A nanobody against a goby S100-Z-like protein

The surface this nanobody covers is mostly helical. Leucine, methionine and phenylalanine side chains make much of it hydrophobic, while a lysine, a connecting loop and the glutamate that ends the chain supply polar groups. It belongs to protein S100-Z-like from the goby family, Gobiidae. All structures and effects described here are computed by a prediction model, and none is measured.

The target sequence is: MPKLAQGMATIKQVFDEYAKGDNQLSKAELSELLRKEFGMEPGQNAAADKMFNALDQDKSNSIDFKEFVTFVASLTLILNE

The starting nanobody is: DVQLVESGGGLVQAGGSLRVSCAASGRTDDIFAMGWFRQAPGKEREFVAAIRFFVRKLYYADSVKGRFTISRDSAKNTVYLQMNSLKPEDTAVYYCAADTSPFSINLRRESKYDYWGQGTQVTVSS

Backbone model:
Amino acid sequence: MPKLAQGMATIKQVFDEYAKGDNQLSKAELSELLRKEFGMEPGQNAAADKMFNALDQDKSNSIDFKEFVTFVASLTLILNE
Amino acid sequence: DVQLVESGGGLVQAGGSLRVSCAASGRTDDIFAMGWFRQAPGKEREFVAAIRFFVRKLYYADSVKGRFTISRDSAKNTVYLQMNSLKPEDTAVYYCAADTSPFSINLRRESKYDYWGQGTQVTVSS
């Protein structure tokens, strides 16, 4: 499989794992994703809330895949500085 | 709101070492990164070092690489700058700053930081 397609498939797989089949991440699901994928400790709930609110631009109280890709892009820029 | 207090500045001879500290209080759970900047008399404030809390990346100005080390004690909400092999050119007021935005990039720029300390003077004599 081409590298770009494999990368995109991995991003989708991670999203689907935490979204639990409704194609939306709740605040709790995003917090779990941050903890497991990035090592964020439970005592950092205020930080998780700020990340959720920054991603949930339409105030739907959930994160769709498009918003999640924006998060991944932001992290990619940070990690490659 | 976040409050930042620097300490540990002083007078030191060239070649010596000094550690400055920045203690954060208030809404410290909102902090995603902290940085050190310095300003010598008659000069613009310049970037020295920064540390991200979330992904744990460290950044240094070229002029201090290999001599300065930034570190964090999350239990005490404190960031340190260990300054070794000090030069007279390092003489400045050192400011601590905090970034409370979750996705900031380019932490070398002052505009990324929402809260600032009062500064601590470091003087390196020849």

Numbering runs sequentially along each chain, without an antibody numbering scheme. At the outset, the binder's CDR1 lies against the helix bearing target K50 and M51, while CDR2 and CDR3 reach both that helix and the end of the target chain. Every substitution is in the binder, and each candidate is compared with the baseline, the best design up to that point.

The first candidate pairs F54V in CDR2 with I105L in CDR3, and in this binder the pair is predicted to boost binding. V54 keeps the phenylalanine's contacts with target L34, M40 and M51, and its neighbor V55 now reaches target F38 and L75. L105 holds on to target L77 and adds I78. A smaller residue at 54 may let the loop settle more closely, but the credit cannot be divided between the substitutions. Both enter the baseline.

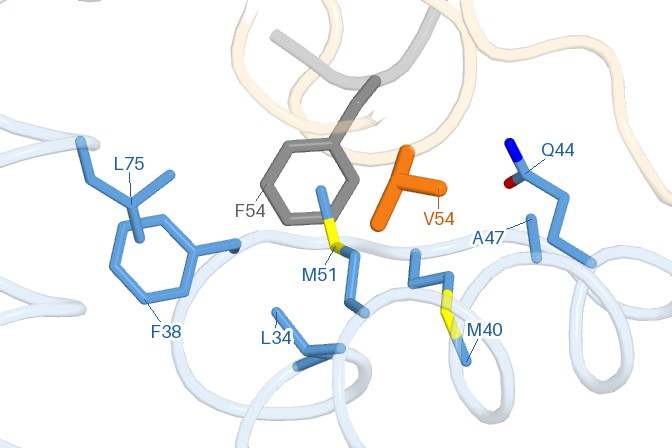
F54V among target L34, M40, M51 and nearby residues, with the old side chain gray, the new one orange and the target blue. These views use one predicted model apiece and draw its polar contacts as dashes; the text counts only contacts that most of the models share.

F103R, in CDR3, is evaluated for its effect on binding, and the prediction is unfavorable. The phenylalanine rests against target M51, L55, F71 and S74, whereas arginine only grazes A54, L55 and S74. A charged group is costly to bury among nonpolar side chains, which probably explains why it fails to fill this site. F103 stays.

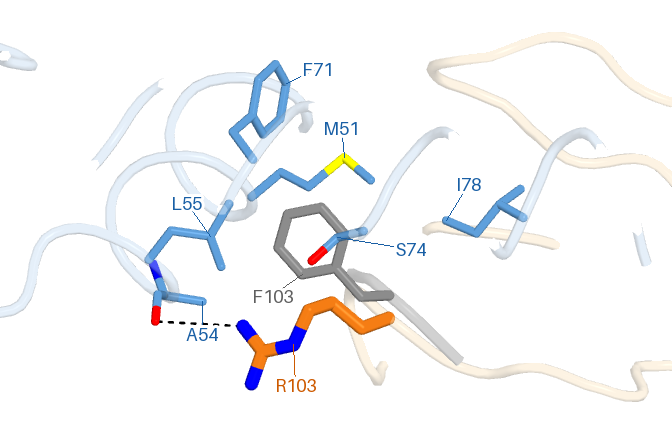
F103R with target M51, L55, F71 and S74.

Per the model, S104E with L105H in CDR3 probably impairs recognition of the target. Like the serine, E104 only brushes target I78, though it also comes near E81. The more polar H105 keeps target L77 but gives up I78, and binder V55 loses target L79. Thinner hydrophobic packing is a plausible cause, although the glutamate may contribute. Neither substitution is kept.

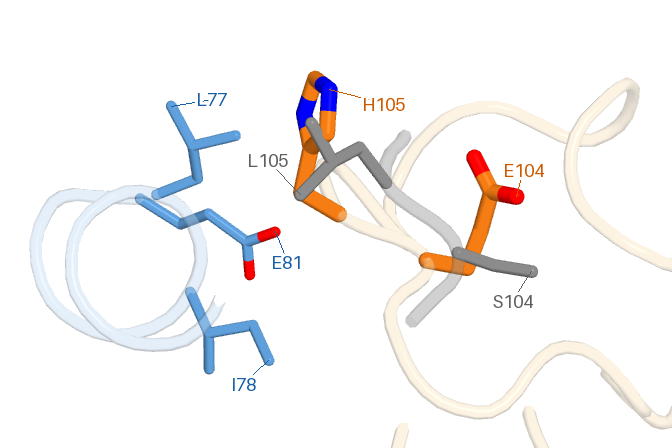
L105H and S104E beside target L77, I78 and E81.

Carrying N106D in CDR3, the binder forms a predicted interaction that roughly matches that of the baseline. Residue 106 hydrogen-bonds to target E81 through its backbone, so the bond survives the change of side chain. The aspartate puts a negative charge near that glutamate, with no evident penalty. The baseline keeps N106.

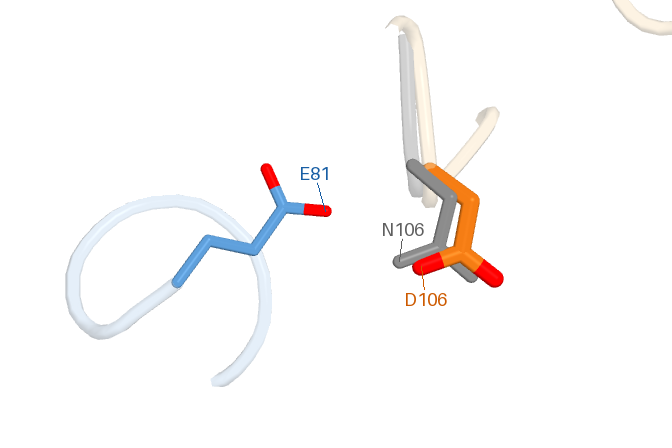
N106D next to target E81.

N106R puts the opposite charge at the same position, and the computed verdict is neutral. The backbone bond to target E81 persists, but the arginine forms no salt bridge, and binder K57 slips off target L79. Since neither charge makes much difference, the main chain appears to do the work here. N106 again remains.

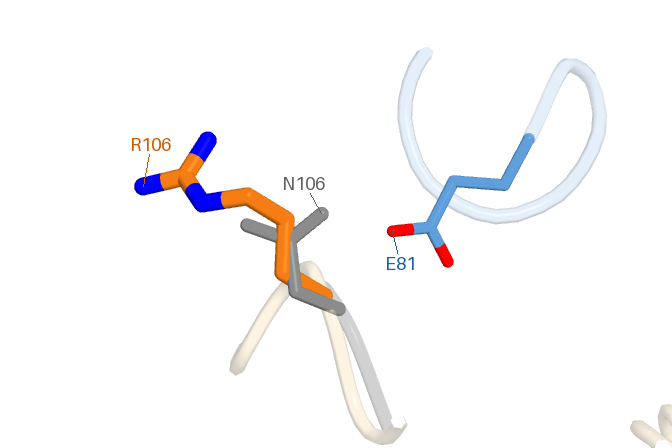
N106R next to target E81.

Y59N, in CDR2, is expected to leave affinity for the target about intact. Tyrosine both hydrogen-bonds to target E81 and lies against it, while the shorter asparagine hardly reaches it. A visible hydrogen bond can thus be dispensable, perhaps because other binder residues also hold E81. With nothing gained, Y59 stays.

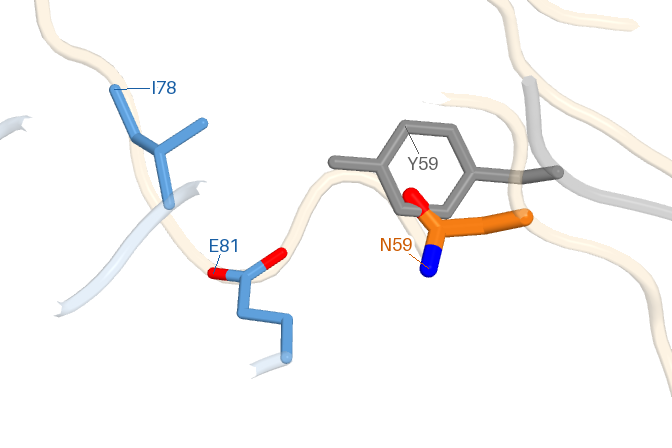
Y59N with target I78 and E81.

In this binder, R52H in CDR2 together with S104F in CDR3 is predicted to reduce binding sharply. In the baseline, R52 lies against target I78 and forms a salt bridge with E81, while S104 scarcely meets I78. The model cannot place the altered binder with confidence, so there are no new contacts to interpret. Histidine is shorter than arginine and mostly uncharged, making loss of the salt bridge a reasonable suspect, but the bulk of F104 could also matter. Both are discarded.

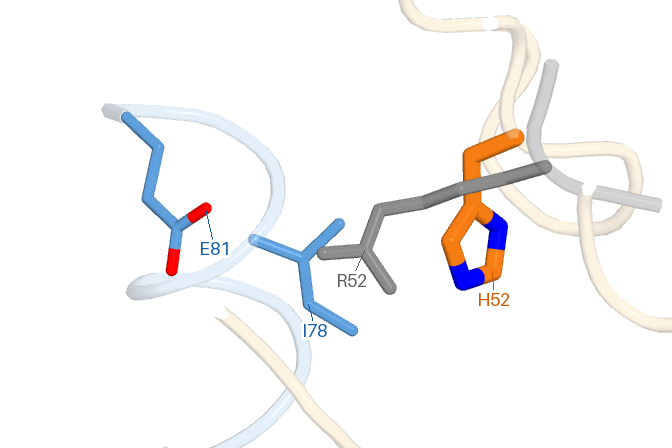
R52H with target I78 and E81.

The next candidate combines R52N with V54F, which restores the original phenylalanine, and the predicted effect on binding is unfavorable. N52 loses the salt bridge to target E81 and makes only glancing contact with I78. F54 extends to target F71 and L75, but binder V55 gives up F38 and L75, and binder D30 loses its salt bridge to target K50. New contacts elsewhere, including a hydrogen bond from binder R56 to the target G39 backbone, evidently do not compensate. The ring may be displacing its neighbor, though either substitution could cause the decline. R52 and V54 remain.

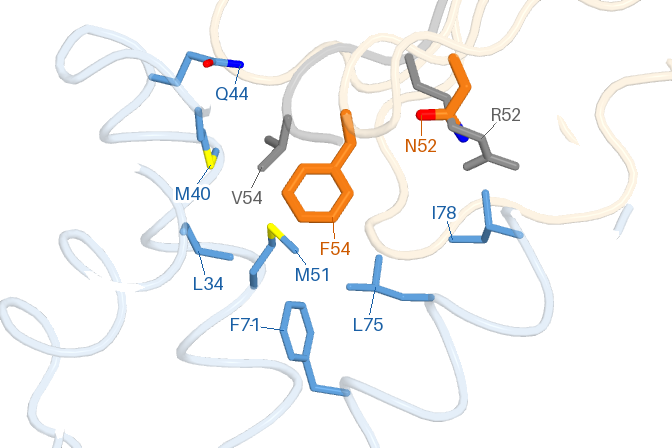
V54F and R52N with target L34, M40, M51, F71, L75 and I78.

Per the model, F32M in CDR1 probably enhances recognition of the target. Methionine covers the same target residues as phenylalanine: A47, K50 and M51. The differences lie around it, where binder D30 gains a backbone hydrogen bond to K50, P102 meets K50 and V54 meets A47, although K57 loses target L79. A flexible, unbranched side chain may allow the loops to sit closer to this helix than a rigid ring does. M32 joins the baseline.

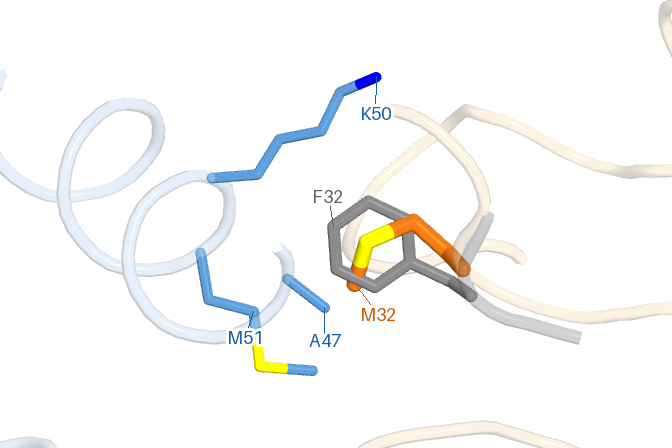
F32M against target A47, K50 and M51.

With S104R, the binder's modelled interaction is about as strong as the baseline's. The serine's faint contact with target I78 gives way to no lasting contact at all. Elsewhere, binder F53 gains a backbone hydrogen bond to target Q44 and K57 regains L79, while D30 loses its backbone bond to K50. The arginine presumably points into solvent, and S104 is retained.

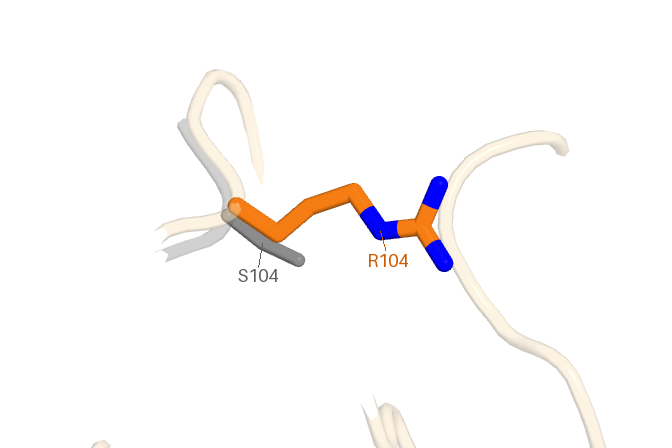
S104R, with no target residue close enough to be drawn.

For D30Y in CDR1 combined with V54G in CDR2, the computed verdict is a large loss. D30 offers target K50 a salt bridge and a backbone hydrogen bond, and tyrosine keeps neither. V54 nestles among target L34, M40, A47 and M51, whereas glycine merely skims M40, E41 and Q44, and binder V55 loses L75 as well. The candidate removes a charge pair and hydrophobic packing at once, so their separate costs are unknown. It is set aside.

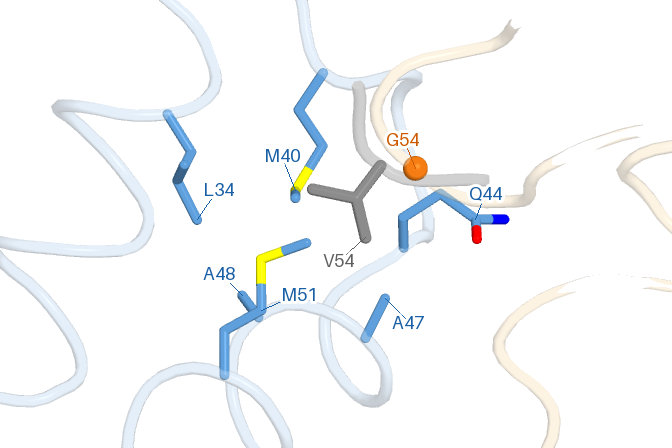
V54G with target L34, M40, Q44, A47 and M51.

M32Y with F53M, in CDR1 and CDR2 respectively, is expected to lower affinity greatly. Y32 hydrogen-bonds to the target backbone at K50 and M51 but no longer covers A47. Position 53 stays at the fringe of target Q44 with either side chain. Binder D30 and T100 lose their backbone bonds to K50, and V54 loses L34, despite new polar contacts from R56 and K57. A ring at 32 may disturb the fit along the helix, which would agree with F32M, but F53M cannot be excluded. The baseline is unchanged.

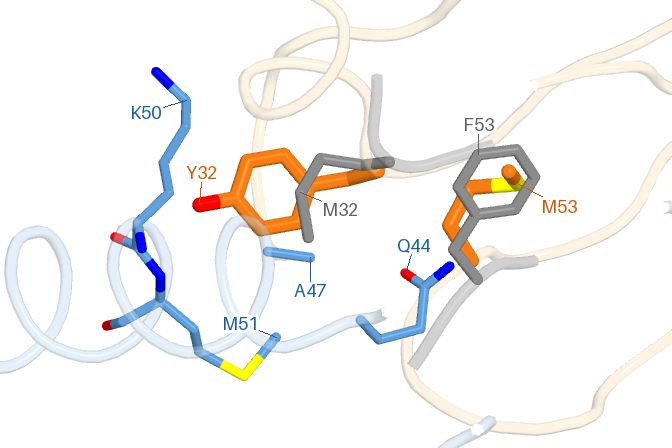
M32Y and F53M with target Q44, A47, K50 and M51.

In this binder, T100Y in CDR3 is predicted to strengthen binding. Either residue makes a backbone hydrogen bond to target K50, so the direct contact does not explain the gain. The changes appear in CDR1: D29 forms a main-chain hydrogen bond with target A47 and D30 settles against A46, while R27 comes near the like charge of K50. The tyrosine may act indirectly by positioning that loop. Y100 is carried forward.

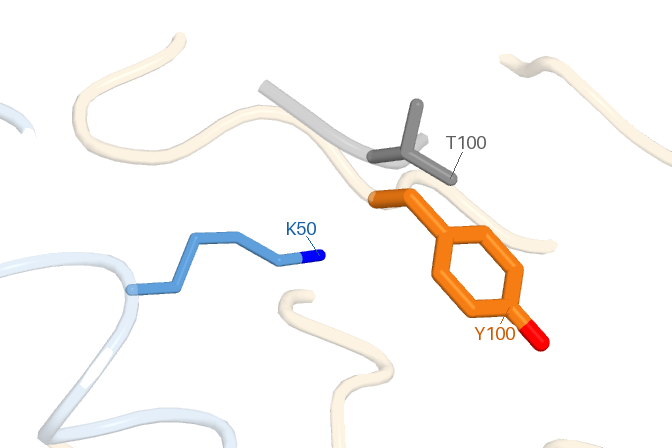
T100Y beside target K50.

F103M with N106I, both in CDR3, is evaluated next, and the prediction is strongly unfavorable. M103 keeps target M51, F71 and S74 and adds I78, but leaves A54 and L55. I106 lacks the backbone hydrogen bond to target E81, and binder P102 loses M51, although Y59 gains a bond to the I78 backbone. Methionine may fill the site less well than a ring, and beta-branched isoleucine may shift a backbone that aspartate and arginine leave in place. The two effects cannot be separated, and neither substitution is adopted.

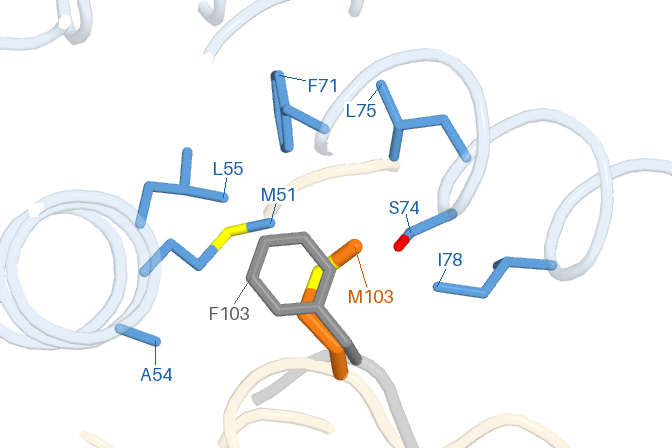
F103M with target M51, A54, L55, F71, S74 and I78.

Per the model, D99N in CDR3 probably leaves recognition intact. Neither aspartate nor asparagine makes a persistent contact with the target, so removing this charge seems to matter little to the interface. D99 stays.

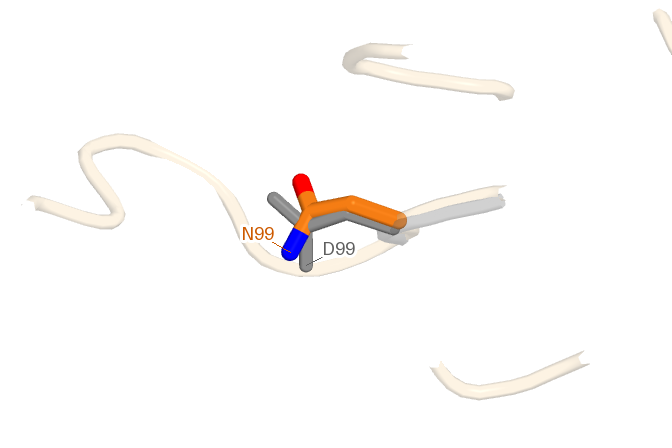
D99N, with no target residue near enough to be shown.

Carrying S104D, the binder forms a predicted interaction on a par with that of the baseline. Aspartate, like serine, only brushes target I78. Position 104 therefore tolerates either charge, which suggests, without proving it, that L105H is the more costly partner in the earlier pairing with S104E. S104 is kept.

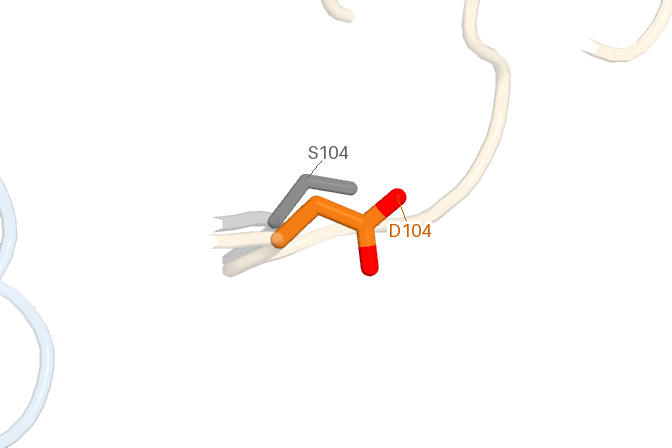
S104D, with no target residue within drawing range.

The best design overall carries F32M, F54V, T100Y and I105L. Its interface is modelled with confidence, and it is predicted to bind far better than the starting nanobody.

Its sequence is: DVQLVESGGGLVQAGGSLRVSCAASGRTDDIMAMGWFRQAPGKEREFVAAIRFVVRKLYYADSVKGRFTISRDSAKNTVYLQMNSLKPEDTAVYYCAADYSPFSLNLRRESKYDYWGQGTQVTVSS

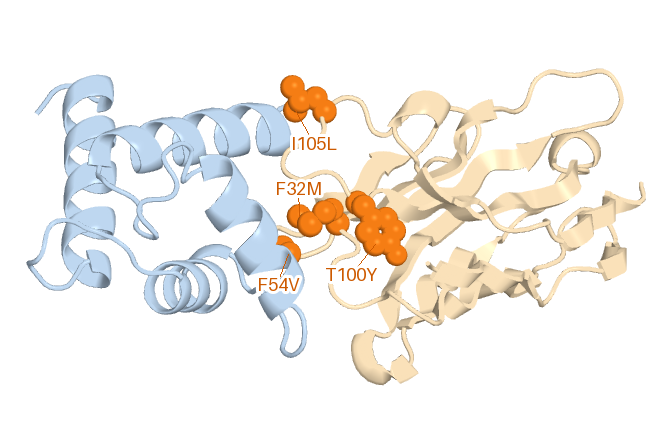
The final complex, with the target pale blue, the binder pale orange and the side chains that differ from the start as orange spheres.

For this target, the predictions favor closely fitted hydrophobic side chains with charge pairs at the margins. They favor phenylalanine at binder position 103 against target M51, L55 and F71, and flexible methionine at 32 against A47, K50 and M51. Compact valines at 54 and 55 cover the patch formed by target L34, F38, M40 and L75, and leucine at 105 covers L77 and I78, though the evidence for 54 and 105 comes from paired substitutions. Tyrosine is preferred to threonine at 100, apparently for its influence on CDR1.

At the margins, the predictions favor keeping binder R52 opposite target E81 and binder D30 opposite target K50, again on paired evidence, along with a residue at 106 that preserves the backbone bond to E81. Binder positions 59, 99 and 104 tolerate the single substitutions tried but gain nothing from them. The clearest thing to avoid is arginine in the hydrophobic site at 103. Glycine at 54, histidine at 105, tyrosine at 32, and methionine at 103 with isoleucine at 106 also deserve caution, since they appear only in candidates predicted to bind less well.